Side-chain changes in a minibinder against a Cryptosporidium Roadblock/LAMTOR2 domain protein

Target, the Roadblock/LAMTOR2 domain-containing protein from Cryptosporidium: MTIFKESLNSNDLNETLSRIKGKKGVVGIIILKSDNMTPLISTFDKKTSRSYTDCIKEIVKCANVFGVQGSNNVQLIRLHFKSQIVLIAPDKNFTFLAVQDTVI

Starting design, a 71-residue minibinder: MSEPEYIEIDYPGLIVIIFFDGNPVVYYDPKTGKFIYLPSSSDNPEAPIKEPKEEYEEFKEWFEELKKLLK

Predicted starting complex, target first:
Amino acid sequence: MTIFKESLNSNDLNETLSRIKGKKGVVGIIILKSDNMTPLISTFDKKTSRSYTDCIKEIVKCANVFGVQGSNNVQLIRLHFKSQIVLIAPDKNFTFLAVQDTVI
Amino acid sequence: MSEPEYIEIDYPGLIVIIFFDGNPVVYYDPKTGKFIYLPSSSDNPEAPIKEPKEEYEEFKEWFEELKKLLK
């Protein structure tokens, strides 16, 4: 668990993140600030969190530009890897990212 | 982090599928089930994309739960 913004840290949040991470196939979760796509709280270490958020920032930026040209808002992004899927849900204030194994 | 095999982007009424090398880019209309491939080719695969799975629905539920805790 890595806390990037201490003011968001709470026992209820940590308990909920731990429960979700304990679910089948869940590798990890990152909560990002939608303004600049920076991590706020992550179940990964700092290095791994930054690796994901750096990649995600560019993908979300491109998706938003494409959607504006078509007058559409991004609802979900799915990155399909050989053994994992990365799910990204942009929202007004927070962006939610989950990594799940697709192979048991 | 390895390179993804493909990326799906959900917009209202449209799903855009982008393969790793950007070829093809596929526009999927979930209302009609129709695919449009760019570049267009006579050998384009049929219906390679599946509808969202239960994992996506759980993911949305997790996000809603977390948002309540974040205010």
């Amino acid at each position: 668990m890595t806390i990037f913004k201490e003011s968001l840290n709470s026992n209820d949040l940590n308990e909920t993140l731990s429960r979700i991470k304990g679910k089948k196939g869940v590798v990890g979760i990152i909560i990002l600030k939608s303004d600049n796509m920076t991590p706020l709280i992550s179940t990964f270490d700092k290095k791994t969190s930054r690796s994901y958020t750096d990649c995600i920032k560019e993908i979300v930026k491109c998706a938003n530009v494409f959607g504006v040209q078509g007058s559409n808002n991004v609802q979900l992004i799915r990155l399909h890897f050989k053994s994992q899927i990365v799910l990204i849900a942009p929202d007004k204030n927070f962006t939610f990212l989950a990594v799940q194994d697709t192979v048991i | 982090m390895s390179e993804p095999e493909y990326i799906e982007i959900d917009y209202p009424g449209l799903i855009v599928i982008i393969f790793f090398d950007g070829n093809p880019v596929v526009y999927y209309d979930p209302k009609t089930g129709k695919f449009i491939y760019l570049p267009s080719s006579s050998d384009n695969p049929e219906a390679p994309i599946k509808e969202p799975k239960e994992e996506y629905e759980e993911f949305k539920e997790w996000f809603e739960e977390l948002k309540k805790l974040l205010k």

The site had two parts. The binder's first strand paired with the target strand running from Q75 to H80, while the binder's helix covered a hydrophobic surface including target L13, L17, I20, L87 and F96, bordered by charged R19, R78 and D91. All structures and binding outcomes described here were predicted by computation, and none came from an assay. Each variant was built on, and compared with, the best design to that point, called the current lead.

Variant 1 combined D10->H in the first strand with F59->Q in the helix, for a predicted gain. H10 kept the backbone pairing with target Q75 and L76 but gave up aspartate's salt bridge to target R78. F59 had lain against target L76, L87, A89 and F96, whereas Q59 touched L87 and hydrogen-bonded to target R78 and Q100. An amide may suit this polar rim, although neither change was tested alone. Both entered the current lead.

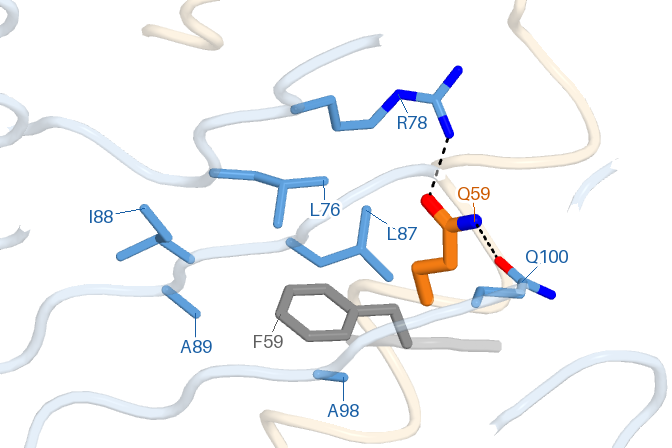
F59->Q near target L76, R78, L87 and Q100, with the old side chain gray, the new one orange and target residues blue. Dashes in these pictures mark polar contacts in a single prediction; the text goes by what most predictions agree on, which may be fewer bonds.

Variant 2, I9->Y with Q59->V, left the prediction essentially unchanged. In the strand, Y9 added contacts with target I59, C62, F66 and I77 to those isoleucine made with A63 and V74, and hydrogen-bonded to the target I59 backbone. V59 still touched target L87 but could not replace glutamine's hydrogen bonds. The effects may have cancelled, and the current lead stood.

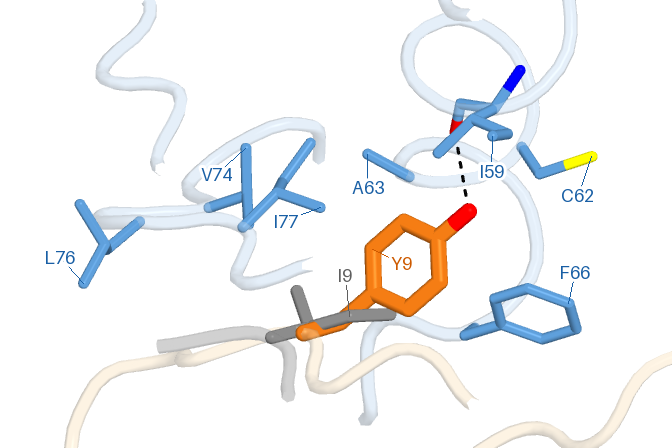
I9->Y among target I59, C62, A63, F66, V74 and I77.

Variant 3 carried M1->Q and L66->K and was strongly disfavored by the calculation. Binder M1 had rested on target Y52 and F81, and L66 in the helix on target T16, L17, I20 and F96. Neither replacement held a steady contact, and the binder shifted. The cost of burying a charge in a hydrophobic patch was a plausible cause.

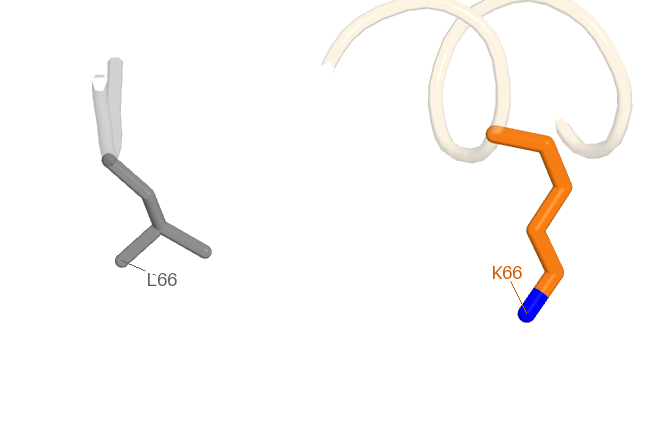
L66->K with the old binder laid onto the new pose, and no target residue near enough to draw.

For variant 4, with E58->Y and Q59->L in the helix, the predicted effect was negative. E58 had only grazed target K23, and Y58 formed a hydrogen bond to target Q100. L59, however, lost glutamine's bonds to target R78 and Q100 and made only marginal contacts, which may have outweighed that addition.

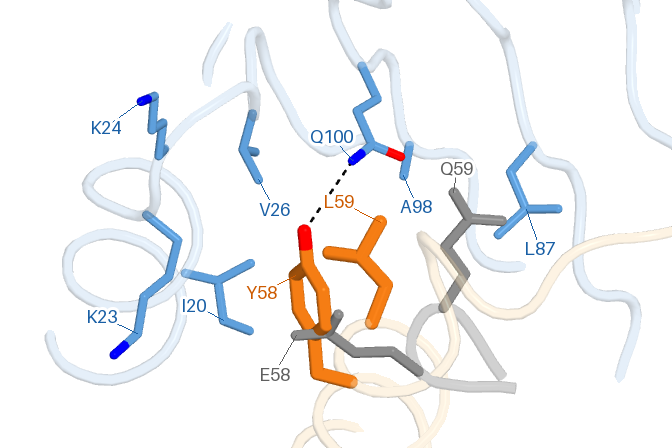
Q59->L and E58->Y near target I20, K23, V26 and Q100.

Variant 5 introduced P52->E and E65->D, both in the helix, and was superior by the score. Proline had made no steady target contact, while E52 formed a salt bridge with target R78. The shorter D65 kept the salt bridge to target R19 but no longer touched T16. The new charge pair was the likelier source of the improvement, and both changes were carried forward.

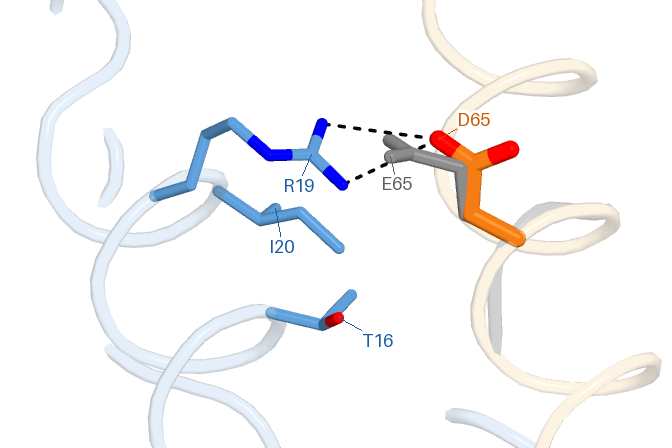
E65->D beside target T16, R19 and I20.

Variant 6 paired K60->R with D65->E and gave a large predicted loss. In the helix, R60 lay against target Q75 instead of L76, and E65 regained target T16 while still pairing with R19. The salt bridges from binder E52 to target R78 and binder E58 to target K23 disappeared, suggesting a disturbance further along the helix.

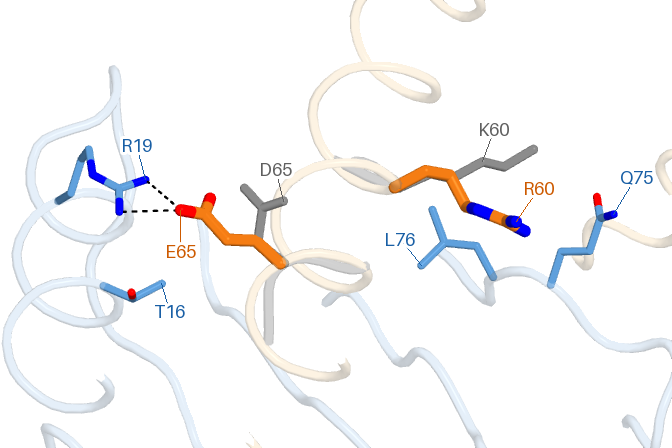
D65->E and K60->R with target T16, R19, Q75 and L76.

Variant 7, with E52->L and K67->Q, was far inferior by the score. L52 only brushed target R78 and H80, and Q67 stayed against target D91 and F96 without lysine's salt bridge to D91. Each change removed a charge pair from the helix, so either could have been responsible.

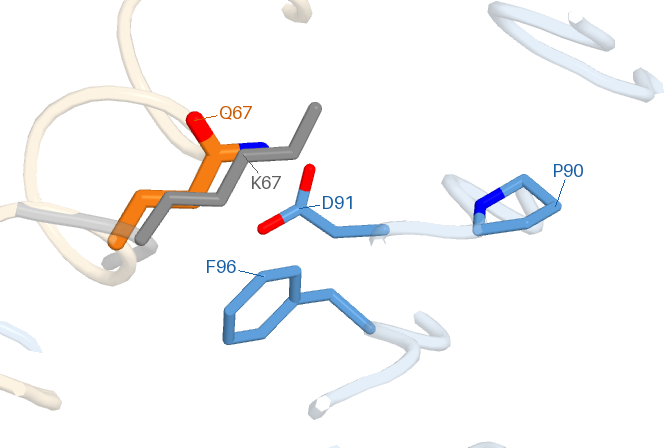
K67->Q next to target P90, D91 and F96.

In variant 8, I9->E and F63->A produced a large predicted loss. E9 abandoned isoleucine's contacts with target A63 and V74. Binder F63 had spanned target L76, L87, A89, F96 and A98, of which alanine reached only F96. The binder moved and lost its backbone pairing with target H80, consistent with weakened hydrophobic anchoring of both strand and helix.

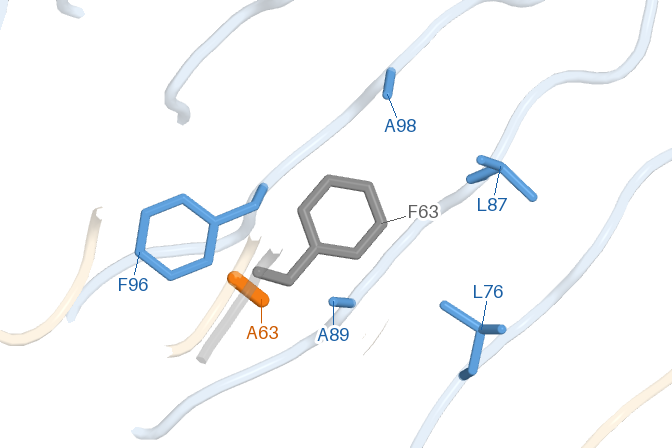
F63->A over target L76, L87, A89, F96 and A98.

Variant 9 made the changes K60->V and D65->K, and the predicted effect was strongly negative. V60 scarcely reached target L76, on which lysine had rested. K65 lost the salt bridge to target R19 and put a positive charge near that arginine, where it was probably repelled.

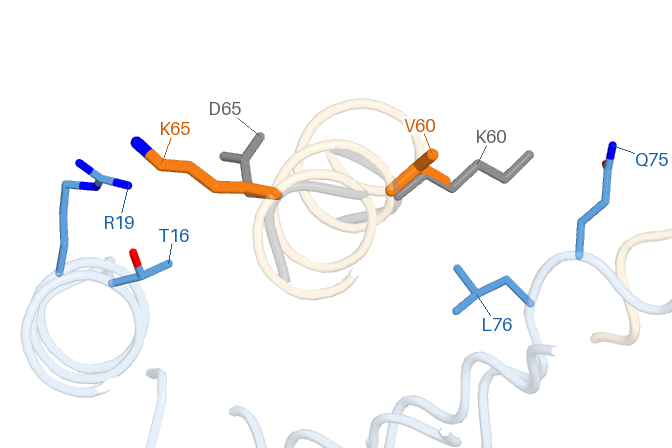
D65->K and K60->V with target T16, R19, Q75 and L76.

Variant 10, D65->E alone, was favored by the calculation. Both acids paired with target R19, so the contacts did not explain the difference, though glutamate's greater reach and helix propensity may have helped. By inference, K60->R was the likely liability in variant 6 and P52->E the benefit in variant 5. The current lead thus returned to E65.

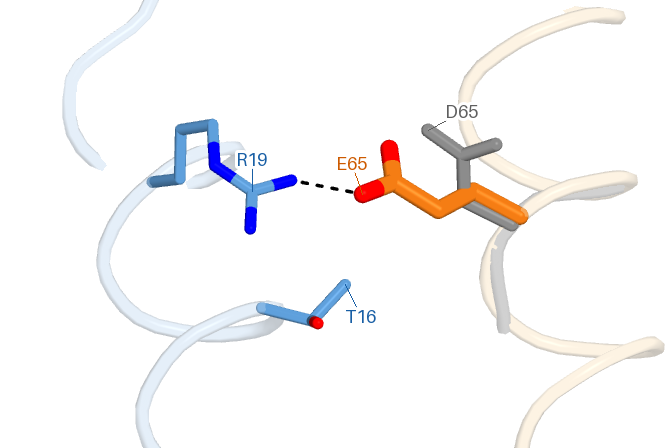
D65->E beside target T16 and R19.

A large predicted loss followed from Y11->I and E58->R in variant 11. In the strand, Y11 had hydrogen-bonded to the backbone of target A63 and lain against G67 and V74, and isoleucine kept only V74. R58 made no steady contact, and its charge was a poor match for target K23, which glutamate had grazed.

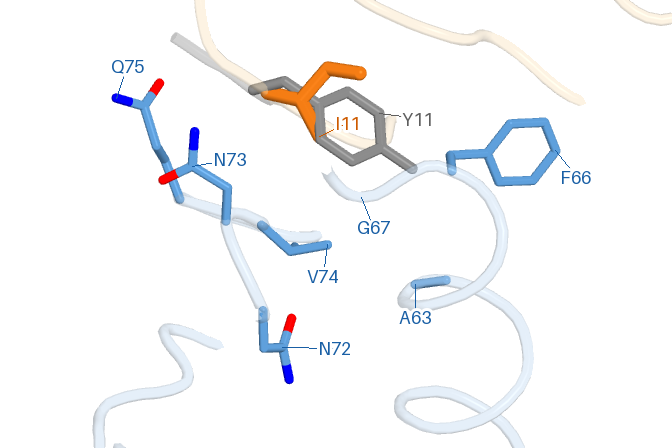
Y11->I near target A63, G67 and V74.

Variant 12, Y11->R with P12->V, was also heavily disfavored by the calculation. R11 hydrogen-bonded to the backbone of target A63 and N64 and touched V74, but lost G67. In the adjoining loop, V12 kept target Q75 and exchanged N73 for N72. Hydrogen bonding may not have been enough without the tyrosine ring or proline's rigidity.

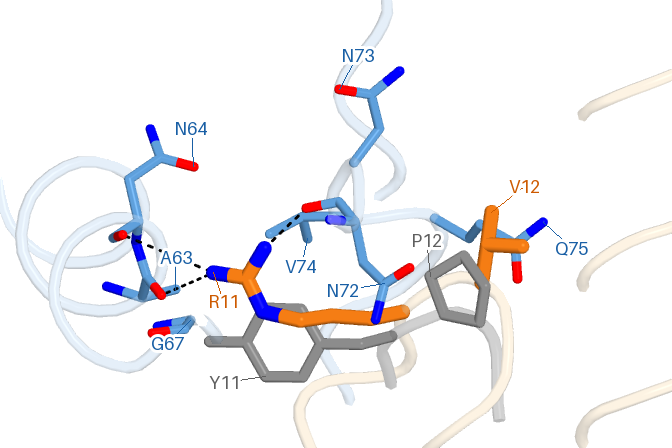
Y11->R and P12->V near target A63, N64, G67 and N72 to Q75.

Variant 13 combined E5->F with Y27->M and proved far inferior by the score. F5 preserved the backbone pairing with target H80, and M27, in the binder's third strand, lost only a faint contact with target F66. These small differences did not account for the result.

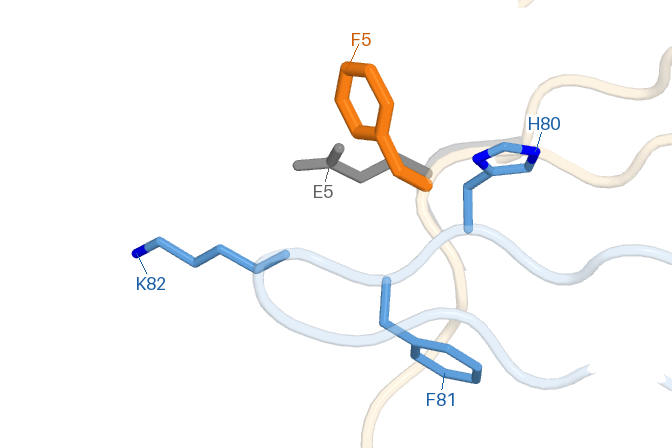
E5->F beside target H80, F81 and K82.

With Y56->S and L66->F, variant 14 had a strongly negative predicted effect. S56 still touched target R78, as tyrosine had, and F66 in the binder added target L13, I29 and I31 to leucine's contacts. More contacts did not help: the ring may have crowded the patch, or serine may have covered R78 too poorly.

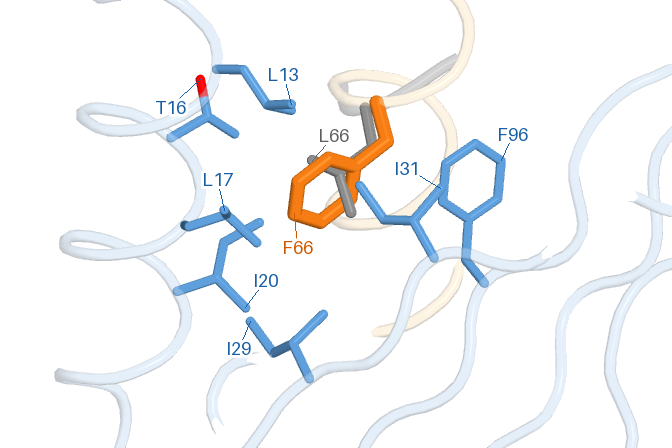
L66->F among target L13, T16, L17, I20, I29, I31 and F96.

Variant 15, E3->L with P24->I, brought a predicted gain. Loop residue 3 only grazed target F81 before and after, and residue 24, in the third strand, had no steady target contact in either form. The interface offered no explanation, although replacing a proline may have steadied the binder's sheet. Both changes joined the current lead.

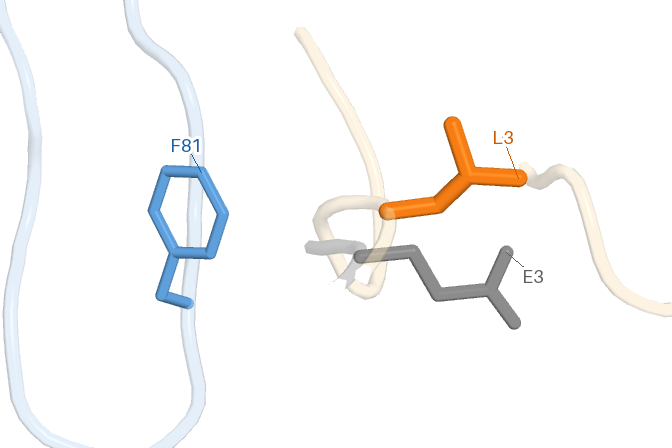
E3->L near target F81.

Variant 16 carried H10->N and Y56->I and was strongly disfavored by the calculation. N10 retained the backbone pairing and the contact with target L76 but lost histidine's contact with target R78, which I56 still touched. As in variant 14, a ring beside this arginine had been removed, suggesting that flat side chains suited it.

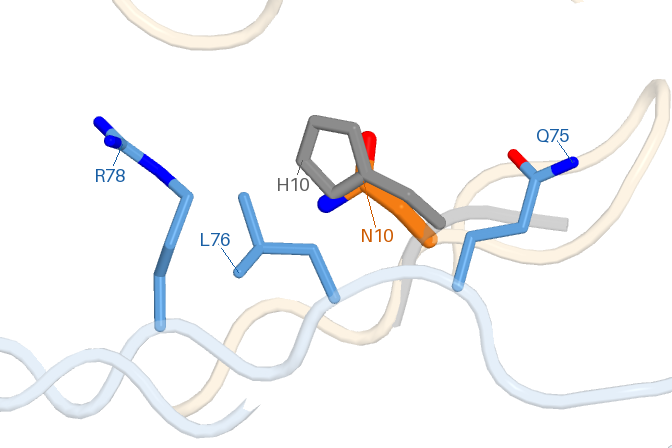
H10->N alongside target Q75, L76 and R78.

In variant 17, P4->A and E65->Q led to a large predicted loss. A4 gave up the loop proline's contacts with target L79 and F81. Q65 no longer touched target T16 and replaced the salt bridge to R19 with a neutral hydrogen bond, which was expected to be weaker.

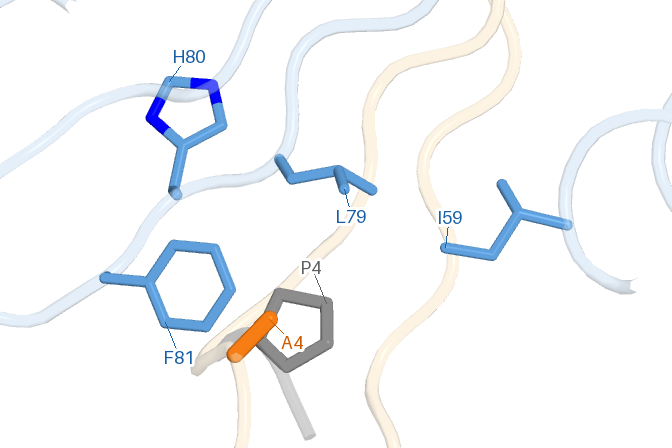
P4->A near target I59, L79, H80 and F81.

The best design overall was variant 15, which differed from the start by E3->L, D10->H, P24->I, P52->E and F59->Q. It was far superior to the starting design by the score, and its interface was predicted with confidence.

Final design: MSLPEYIEIHYPGLIVIIFFDGNIVVYYDPKTGKFIYLPSSSDNPEAPIKEEKEEYEEQKEWFEELKKLLK

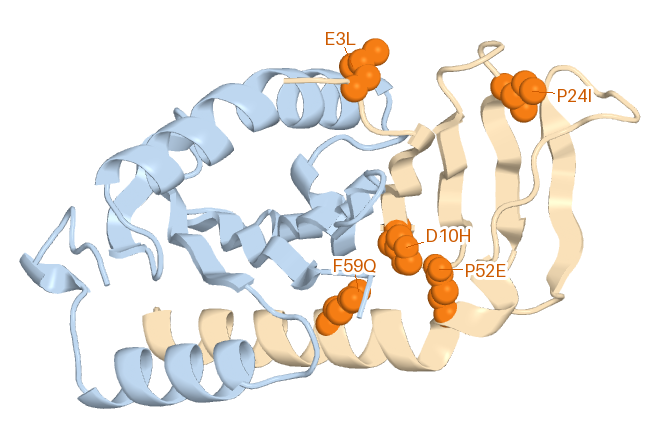
The final complex, with the target pale blue, the binder pale orange and side chains that differ from the start as orange spheres.

Because most changes came in pairs, preferences at single positions remained largely inferences. The predictions favored a binder strand paired with target Q75 to H80, supported by P4 on target L79 and F81, a hydrophobic residue at 9, and Y11 near target G67 and V74. On the helix, they favored aromatic F63 and medium-sized aliphatic L66 over the hydrophobic surface around target F96, flanked by W62, L69 and L70, which were never varied.

At the rim, the calculation favored complementary polar groups: binder E52 and Q59 toward target R78, with the rings of H10 and Y56 alongside, K60 on target L76, E65 rather than aspartate toward target R19, and K67 toward target D91. It disfavored variants that placed charges at binder positions 9 or 66, shrank F63, enlarged L66, replaced the ring at 11 or 56, or neutralized or reversed the charges at 52, 65 and 67.